Mutating an antibody Fv against a KH domain-containing protein

The target is a KH domain-containing protein from Periweissella, possibly one domain of it: MNEEALKNLVCTIIKPLITKPNVMTVTLTESAANISCIVSVDSSDLGKLIGYGGTTIHAIRELIFSAHLSAGKKVYIEIEALKK

The starting Fv, numbered sequentially along each chain, is: VH: EVQLVESGAEVKKPGASVKVSCKASGYELTYSFMHWVRQAPGQRLEWMGWINLEYGYTKYSQKFQDRVTITRDTSASTAYMELSSLRSEDTAIYYCARGTVRIRLDPSGWLSQTLAYWGQGTLVTVSS VL: QSALTQPASVSGSPGQSITISCTGTSSDVGGIDFVSWFQQHPGKAPKLMLYDASKRPSGVSSRFSGSKSGNTASLTISGLQAEDEADYYCSSDGKNLKSVFGGGTKLTVL

All structures and binding outcomes here come from computed predictions, not from measurements.

Trial 1. What does heavy Y31->W do in CDR-H1?

Result: Predicted binding is essentially unchanged, so the starting design stays. The tyrosine rests against target S43 and S44, while the larger tryptophan lies against L46, G47 and I50, exchanging one patch for another.

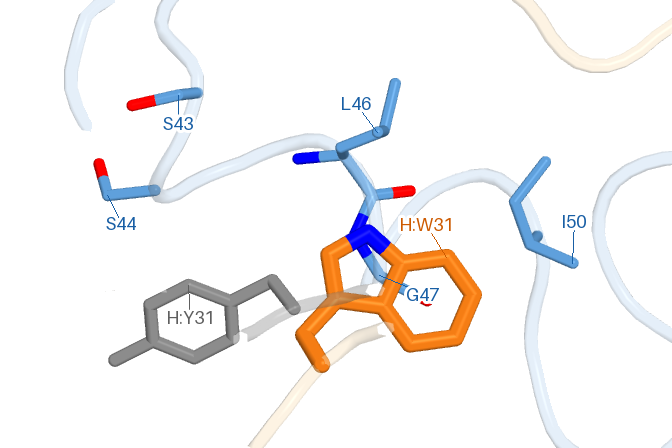
Heavy Y31->W near target S43, S44, L46, G47 and I50, with the old side chain gray, the new one orange and target residues blue. The close-ups each come from a single predicted structure, whose polar contacts are dashed; only those that persist from model to model count as bonds in the text.

Trial 2. How does heavy S32->D + Y55->F + R104->L + L111->F compare with the start?

Result: The set is expected to reduce affinity. Originally, heavy Y55 meets target G51 and Y52, heavy R104 meets E78, heavy L111 meets I57, and heavy S32 has no lasting contact. The variant cannot be placed reliably, and no single mutation can be blamed.

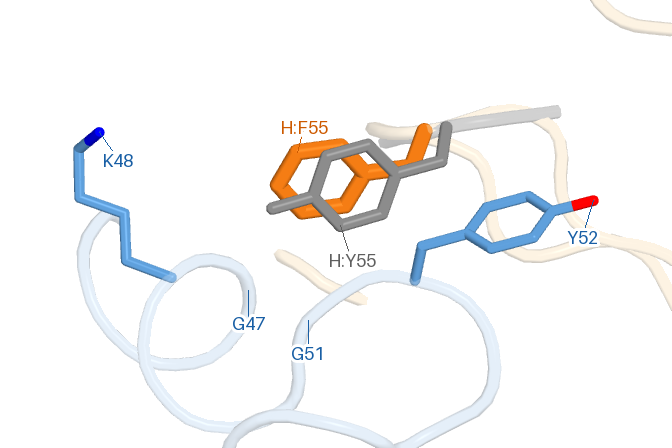
Heavy Y55->F with target G47, K48, G51 and Y52.

Trial 3. What about heavy R104->I alone, in CDR-H3?

Result: Predicted binding is weaker. The arginine lies against E78 on a target strand, and the variant's placement is uncertain. A long, positive side chain probably suits this acidic neighbor better than isoleucine or the previous trial's leucine.

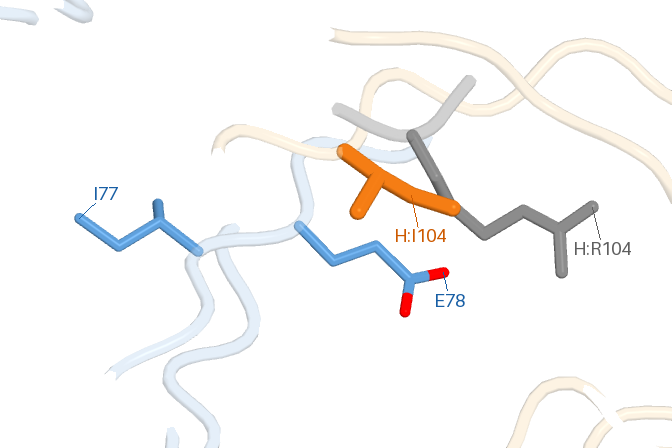
Heavy R104->I with target I77 and E78.

Trial 4. What follows from heavy T100->E in CDR-H3?

Result: This mutation is expected to enhance affinity and joins the best design so far. The threonine makes no lasting contact, whereas the glutamate just reaches target K83, plausibly attracted by its charge. The Fv also repositions, bringing heavy Y31 against target G47 and I50 but breaking the salt bridge from heavy R102 to target E80, so the gain may not be purely local.

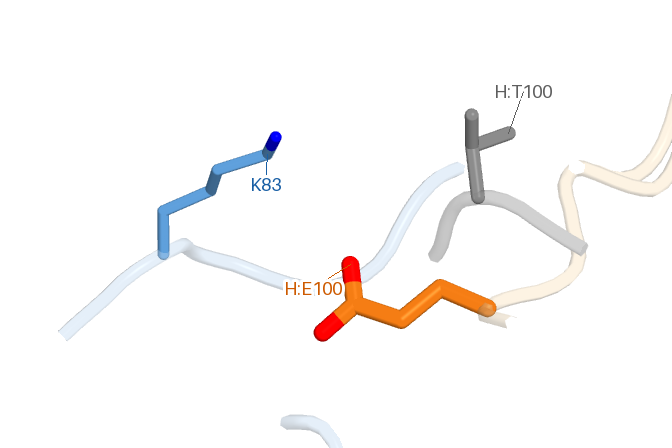
Heavy T100->E with target K83.

Trial 5. How does heavy D106->G fare in the same loop?

Result: Predicted affinity holds level, and the mutation is set aside. The aspartate only grazes target R61 and Y76. Glycine hydrogen-bonds to R61 through its backbone, but heavy W110 loses contact with target I50, perhaps offsetting that bond.

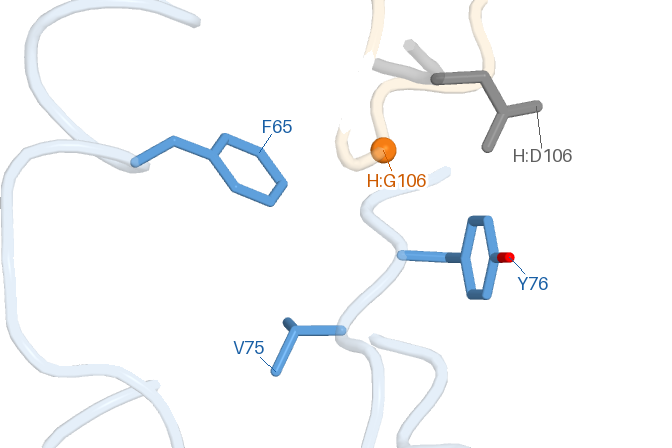
Heavy D106->G with target F65, V75 and Y76.

Trial 6. Does heavy E54->Q in CDR-H2 make a difference?

Result: No real change in affinity is expected, so E54 stays. Both side chains merely brush target G47, which suggests that the charge matters little here.

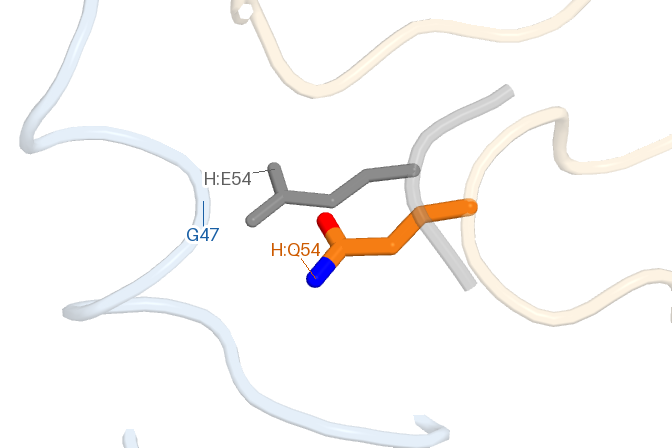
Heavy E54->Q with target G47.

Trial 7. What happens with heavy Y31->G + Y55->T + I103->V + D106->P?

Result: Predicted binding is much weaker. Removing the two rings gives up close contact with target L46, G47 and I50 at heavy 31, and with G51 and Y52 at heavy 55. Valine keeps the backbone bond to target I79, but its shorter side chain no longer covers L46 or I79. Although proline reaches target F65, the combined loss of nonpolar contact probably dominates.

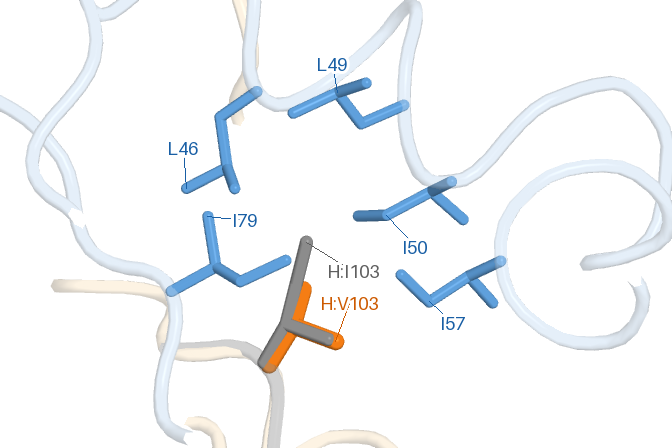
Heavy I103->V with target L46, L49, I50, I57 and I79.

Trial 8. What comes of heavy D106->G + G109->V + light D93->G?

Result: A large gain in affinity is predicted, and all three mutations enter the best design so far. Heavy 109 goes from no lasting contact to nestling against I57, H58 and R61 on a target helix. Heavy G106 bonds to target R61 through its backbone, light 93 stays out of contact, and the Fv settles differently. Since D106->G alone was neutral, the valine is a likely contributor, though this trial does not isolate it.

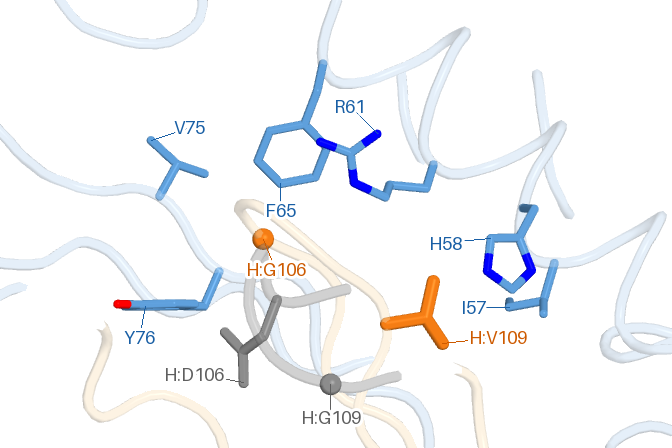
Heavy D106->G and G109->V with target I57, H58, R61, F65, V75 and Y76.

Trial 9. How does heavy Y57->M + I103->K + L105->M + G106->Q fare?

Result: Affinity is expected to fall sharply. Heavy I103 and L105 normally pair their backbones with target I79 and I77, while their side chains cover a largely nonpolar surface that includes I57. The variant has no dependable modelled position. A charged lysine may suit that surface poorly, but the other mutations could also contribute.

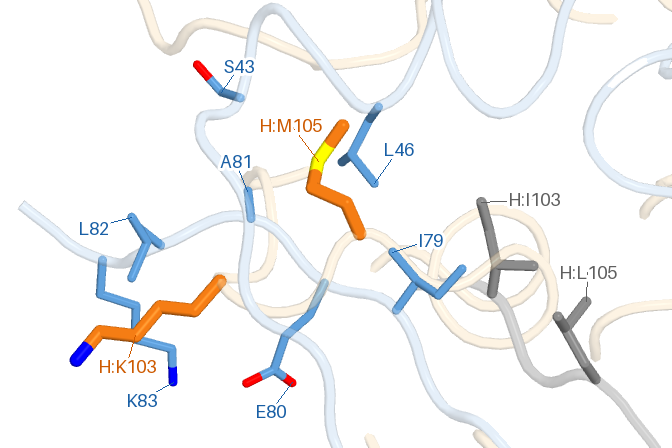
Heavy L105->M and I103->K, with the variant laid onto the earlier design's pose, near target S43, L46, I79, E80, A81, L82 and K83.

Trial 10. What does heavy Y57->K do in CDR-H2?

Result: Predicted binding weakens. The tyrosine lies against G51 and Y52 in a target loop, whereas lysine only skims G53. Light N96 also loses its hydrogen bond to target H58. A flat ring seems to fit this loop better than a flexible, charged chain.

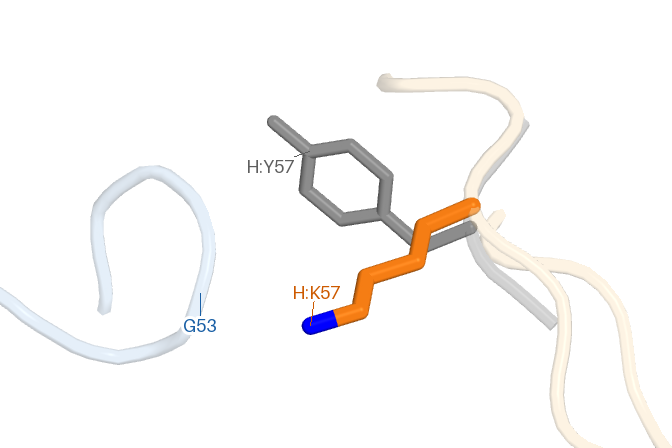
Heavy Y57->K near target G53, with the old binder laid onto the new pose.

Trial 11. What is the effect of heavy Y31->D?

Result: Predicted binding stays about level, and the tyrosine is retained. At this stage heavy Y31 has no persistent contact, and aspartate only brushes target S43, so little is exchanged.

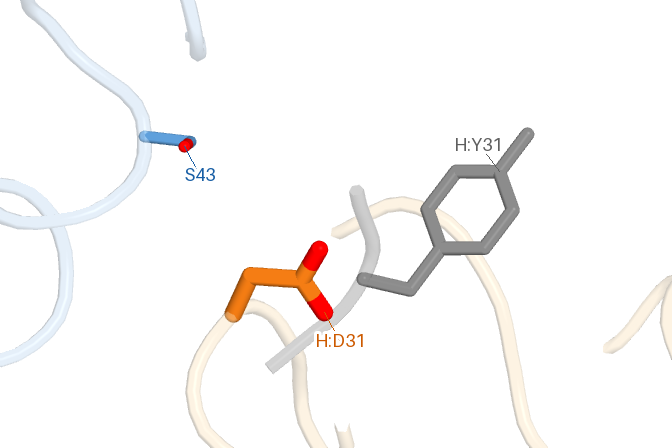
Heavy Y31->D near target S43, with the old binder laid onto the new pose.

Trial 12. How does heavy E54->I + Y55->H + S108->R compare?

Result: The set is expected to leave affinity much as it is and is not adopted. Isoleucine meets target S44 just as glutamate does. Histidine preserves the tyrosine's bond to the S44 backbone and its contact with target G47 and K48, while heavy 108 remains at the fringe of target R61.

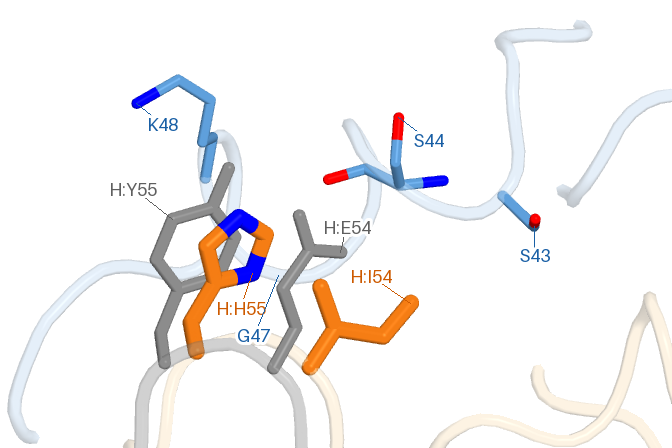
Heavy Y55->H and E54->I with target S43, S44, G47 and K48.

Trial 13. What happens with heavy W50->R + N52->T + L105->F?

Result: Predicted binding is weaker. Phenylalanine keeps the leucine's contacts and adds target I60 and I79. However, heavy 50 and 52 lose their slight contact with target I50 and G47, and heavy F33 leaves I50. Those losses may outweigh the extra contact, or the ring may crowd the site.

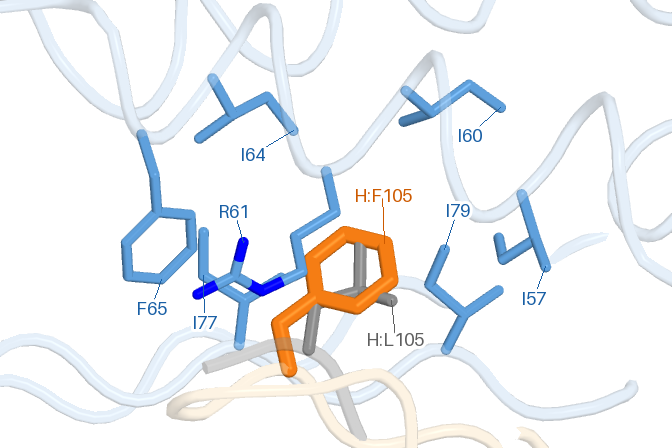
Heavy L105->F with target I57, I60, R61, I64, F65, I77 and I79.

Trial 14. What does heavy V109->G do by itself?

Result: This reversal is expected to reduce affinity greatly. The valine's fit against target I57, H58 and R61 dwindles to a faint contact with R61, and the Fv moves. This isolates the valine's importance and suggests that it anchors CDR-H3 against the helix.

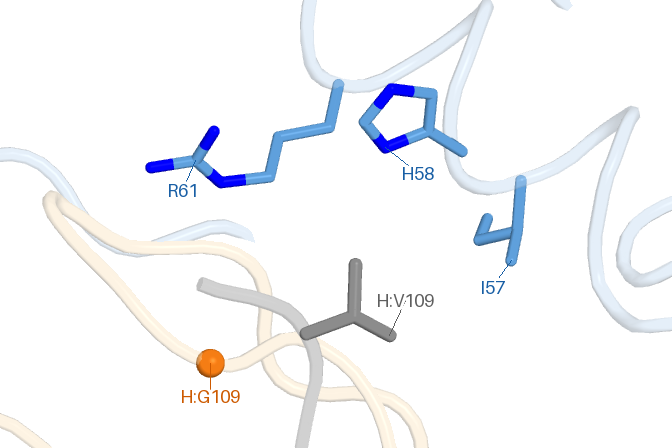
Heavy V109->G with target I57, H58 and R61.

Trial 15. What follows from heavy T30->G + G106->A + S108->R + V109->D?

Result: Predicted binding is far weaker. Aspartate makes none of the valine's helix contacts, and alanine meets target F65 but lacks the glycine's bond to R61. Heavy 30 and 108 remain marginal as the Fv shifts. Given the previous trial, losing the valine is a likely cause.

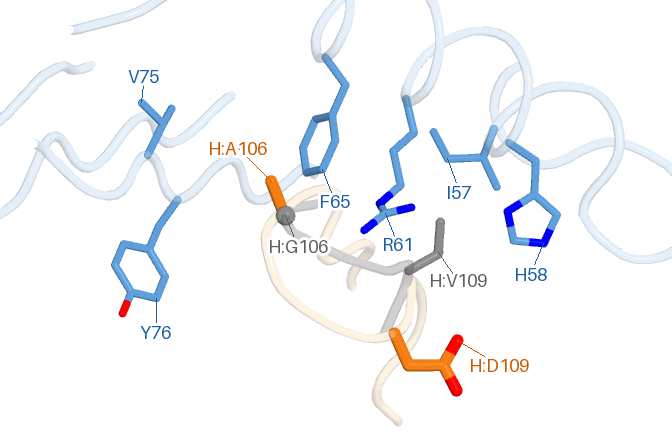
Heavy G106->A and V109->D with target I57, H58, R61, F65, V75 and Y76.

Trial 16. How does heavy S32->H + Y57->R + R102->G + V109->T fare?

Result: A steep drop in affinity is predicted. Threonine, similar to valine in shape but more polar, holds only target I57, and glycine removes the salt bridge from heavy 102 to target E80. Either loss could matter. Heavy R57 still meets target G51 and Y52, and heavy 32 stays out of contact.

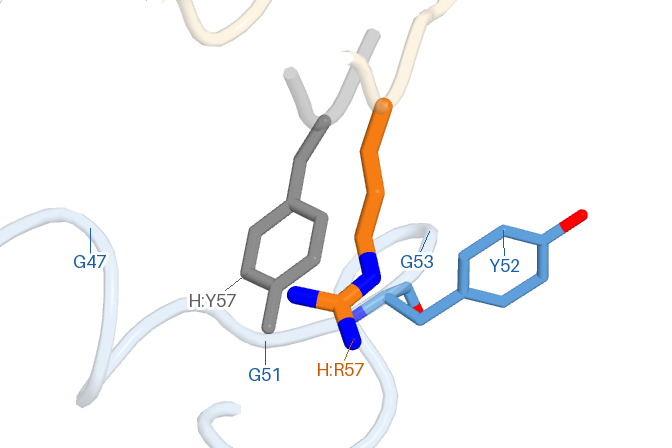
Heavy Y57->R with target G47, G51, Y52 and G53.

Trial 17. What comes of heavy E54->Q + Y55->N + P107->E + S108->D?

Result: Predicted binding is stronger, and all four mutations join the best design so far. Heavy E107 keeps the proline's backbone bond to target R61 and adds a salt bridge to K74, while heavy D108 sits loosely near target H58 and R61. Heavy 54 and 55 loosen their hold around target S44 and G47, but heavy L29 gains a backbone bond to target K84. Acidic side chains plausibly suit the basic patch, though none is tested alone.

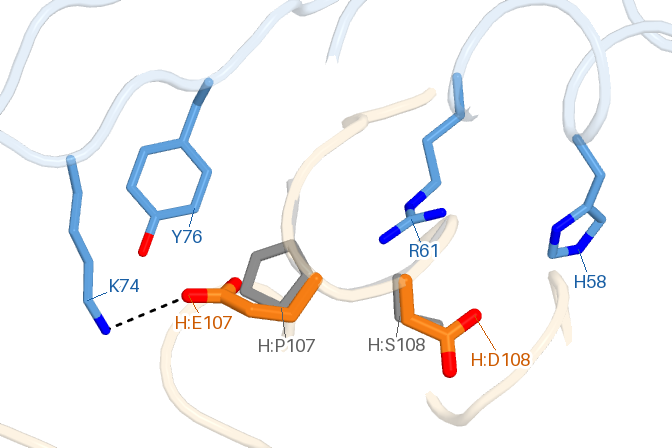
Heavy P107->E and S108->D with target H58, R61, K74 and Y76.

Trial 18. What about heavy Y31->D + R102->K + R104->I + light F34->Y?

Result: The set is expected to reduce affinity and is not kept. Heavy Y31 now rests against target S43, L46 and A81, all of which aspartate gives up. Heavy 104 trades target Y76 for E78, and heavy L29 loses its bond to target K84. These losses seem to outweigh a new salt bridge from heavy K102 and a hydrogen bond from light Y34, both to target E78.

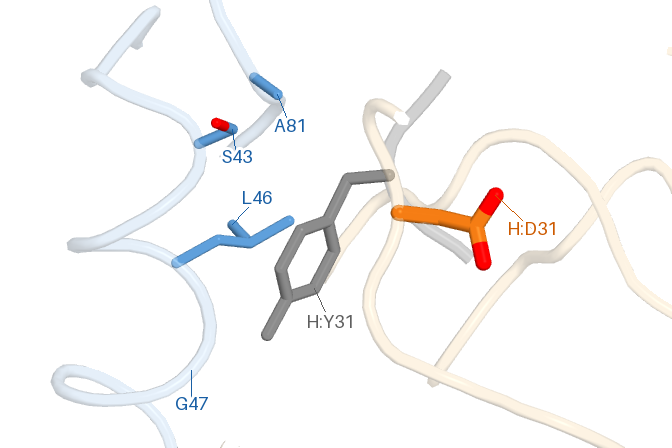
Heavy Y31->D with target S43, L46, G47 and A81.

The best design overall comes from trial 17, with predicted binding much stronger than at the start and a confidently modelled interface. It carries heavy E54->Q + Y55->N + T100->E + D106->G + P107->E + S108->D + G109->V + light D93->G.

Its sequence is: VH: EVQLVESGAEVKKPGASVKVSCKASGYELTYSFMHWVRQAPGQRLEWMGWINLQNGYTKYSQKFQDRVTITRDTSASTAYMELSSLRSEDTAIYYCARGEVRIRLGEDVWLSQTLAYWGQGTLVTVSS VL: QSALTQPASVSGSPGQSITISCTGTSSDVGGIDFVSWFQQHPGKAPKLMLYDASKRPSGVSSRFSGSKSGNTASLTISGLQAEDEADYYCSSGGKNLKSVFGGGTKLTVL

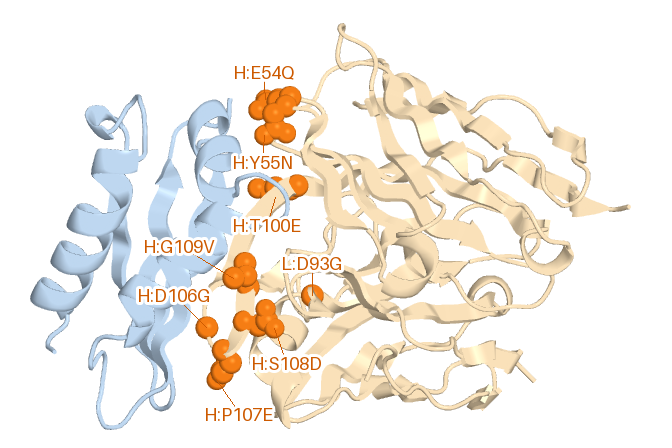
The whole final complex, with the target pale blue, the binder pale orange and side chains that differ from the start as orange spheres.

For this target, the predictions favor a CDR-H3 that pairs its backbone with target I77 and I79 while covering the neighboring helices. Heavy I103 and L105 supply aliphatic side chains for target I50, I57 and F65, and heavy G106 offers its backbone to target R61. The clearest side-chain preference is for a compact, nonpolar valine at heavy 109, against target I57, H58 and R61.

Around that core, the predictions favor acidic residues at heavy 100 and 107, facing target K83 and K74, arginine at heavy 104 near target Y76 and E78, and tyrosine at heavy 57 against target G51 and Y52. Heavy 54 and 55 appear more tolerant, while the value of heavy Y31 seems to depend on how the Fv sits. The predictions argue against glycine at heavy 109, isoleucine at heavy 104 and lysine at heavy 57. On the less direct evidence of combined mutations, they also discourage polar residues at heavy 109 and shortening or charging heavy 103.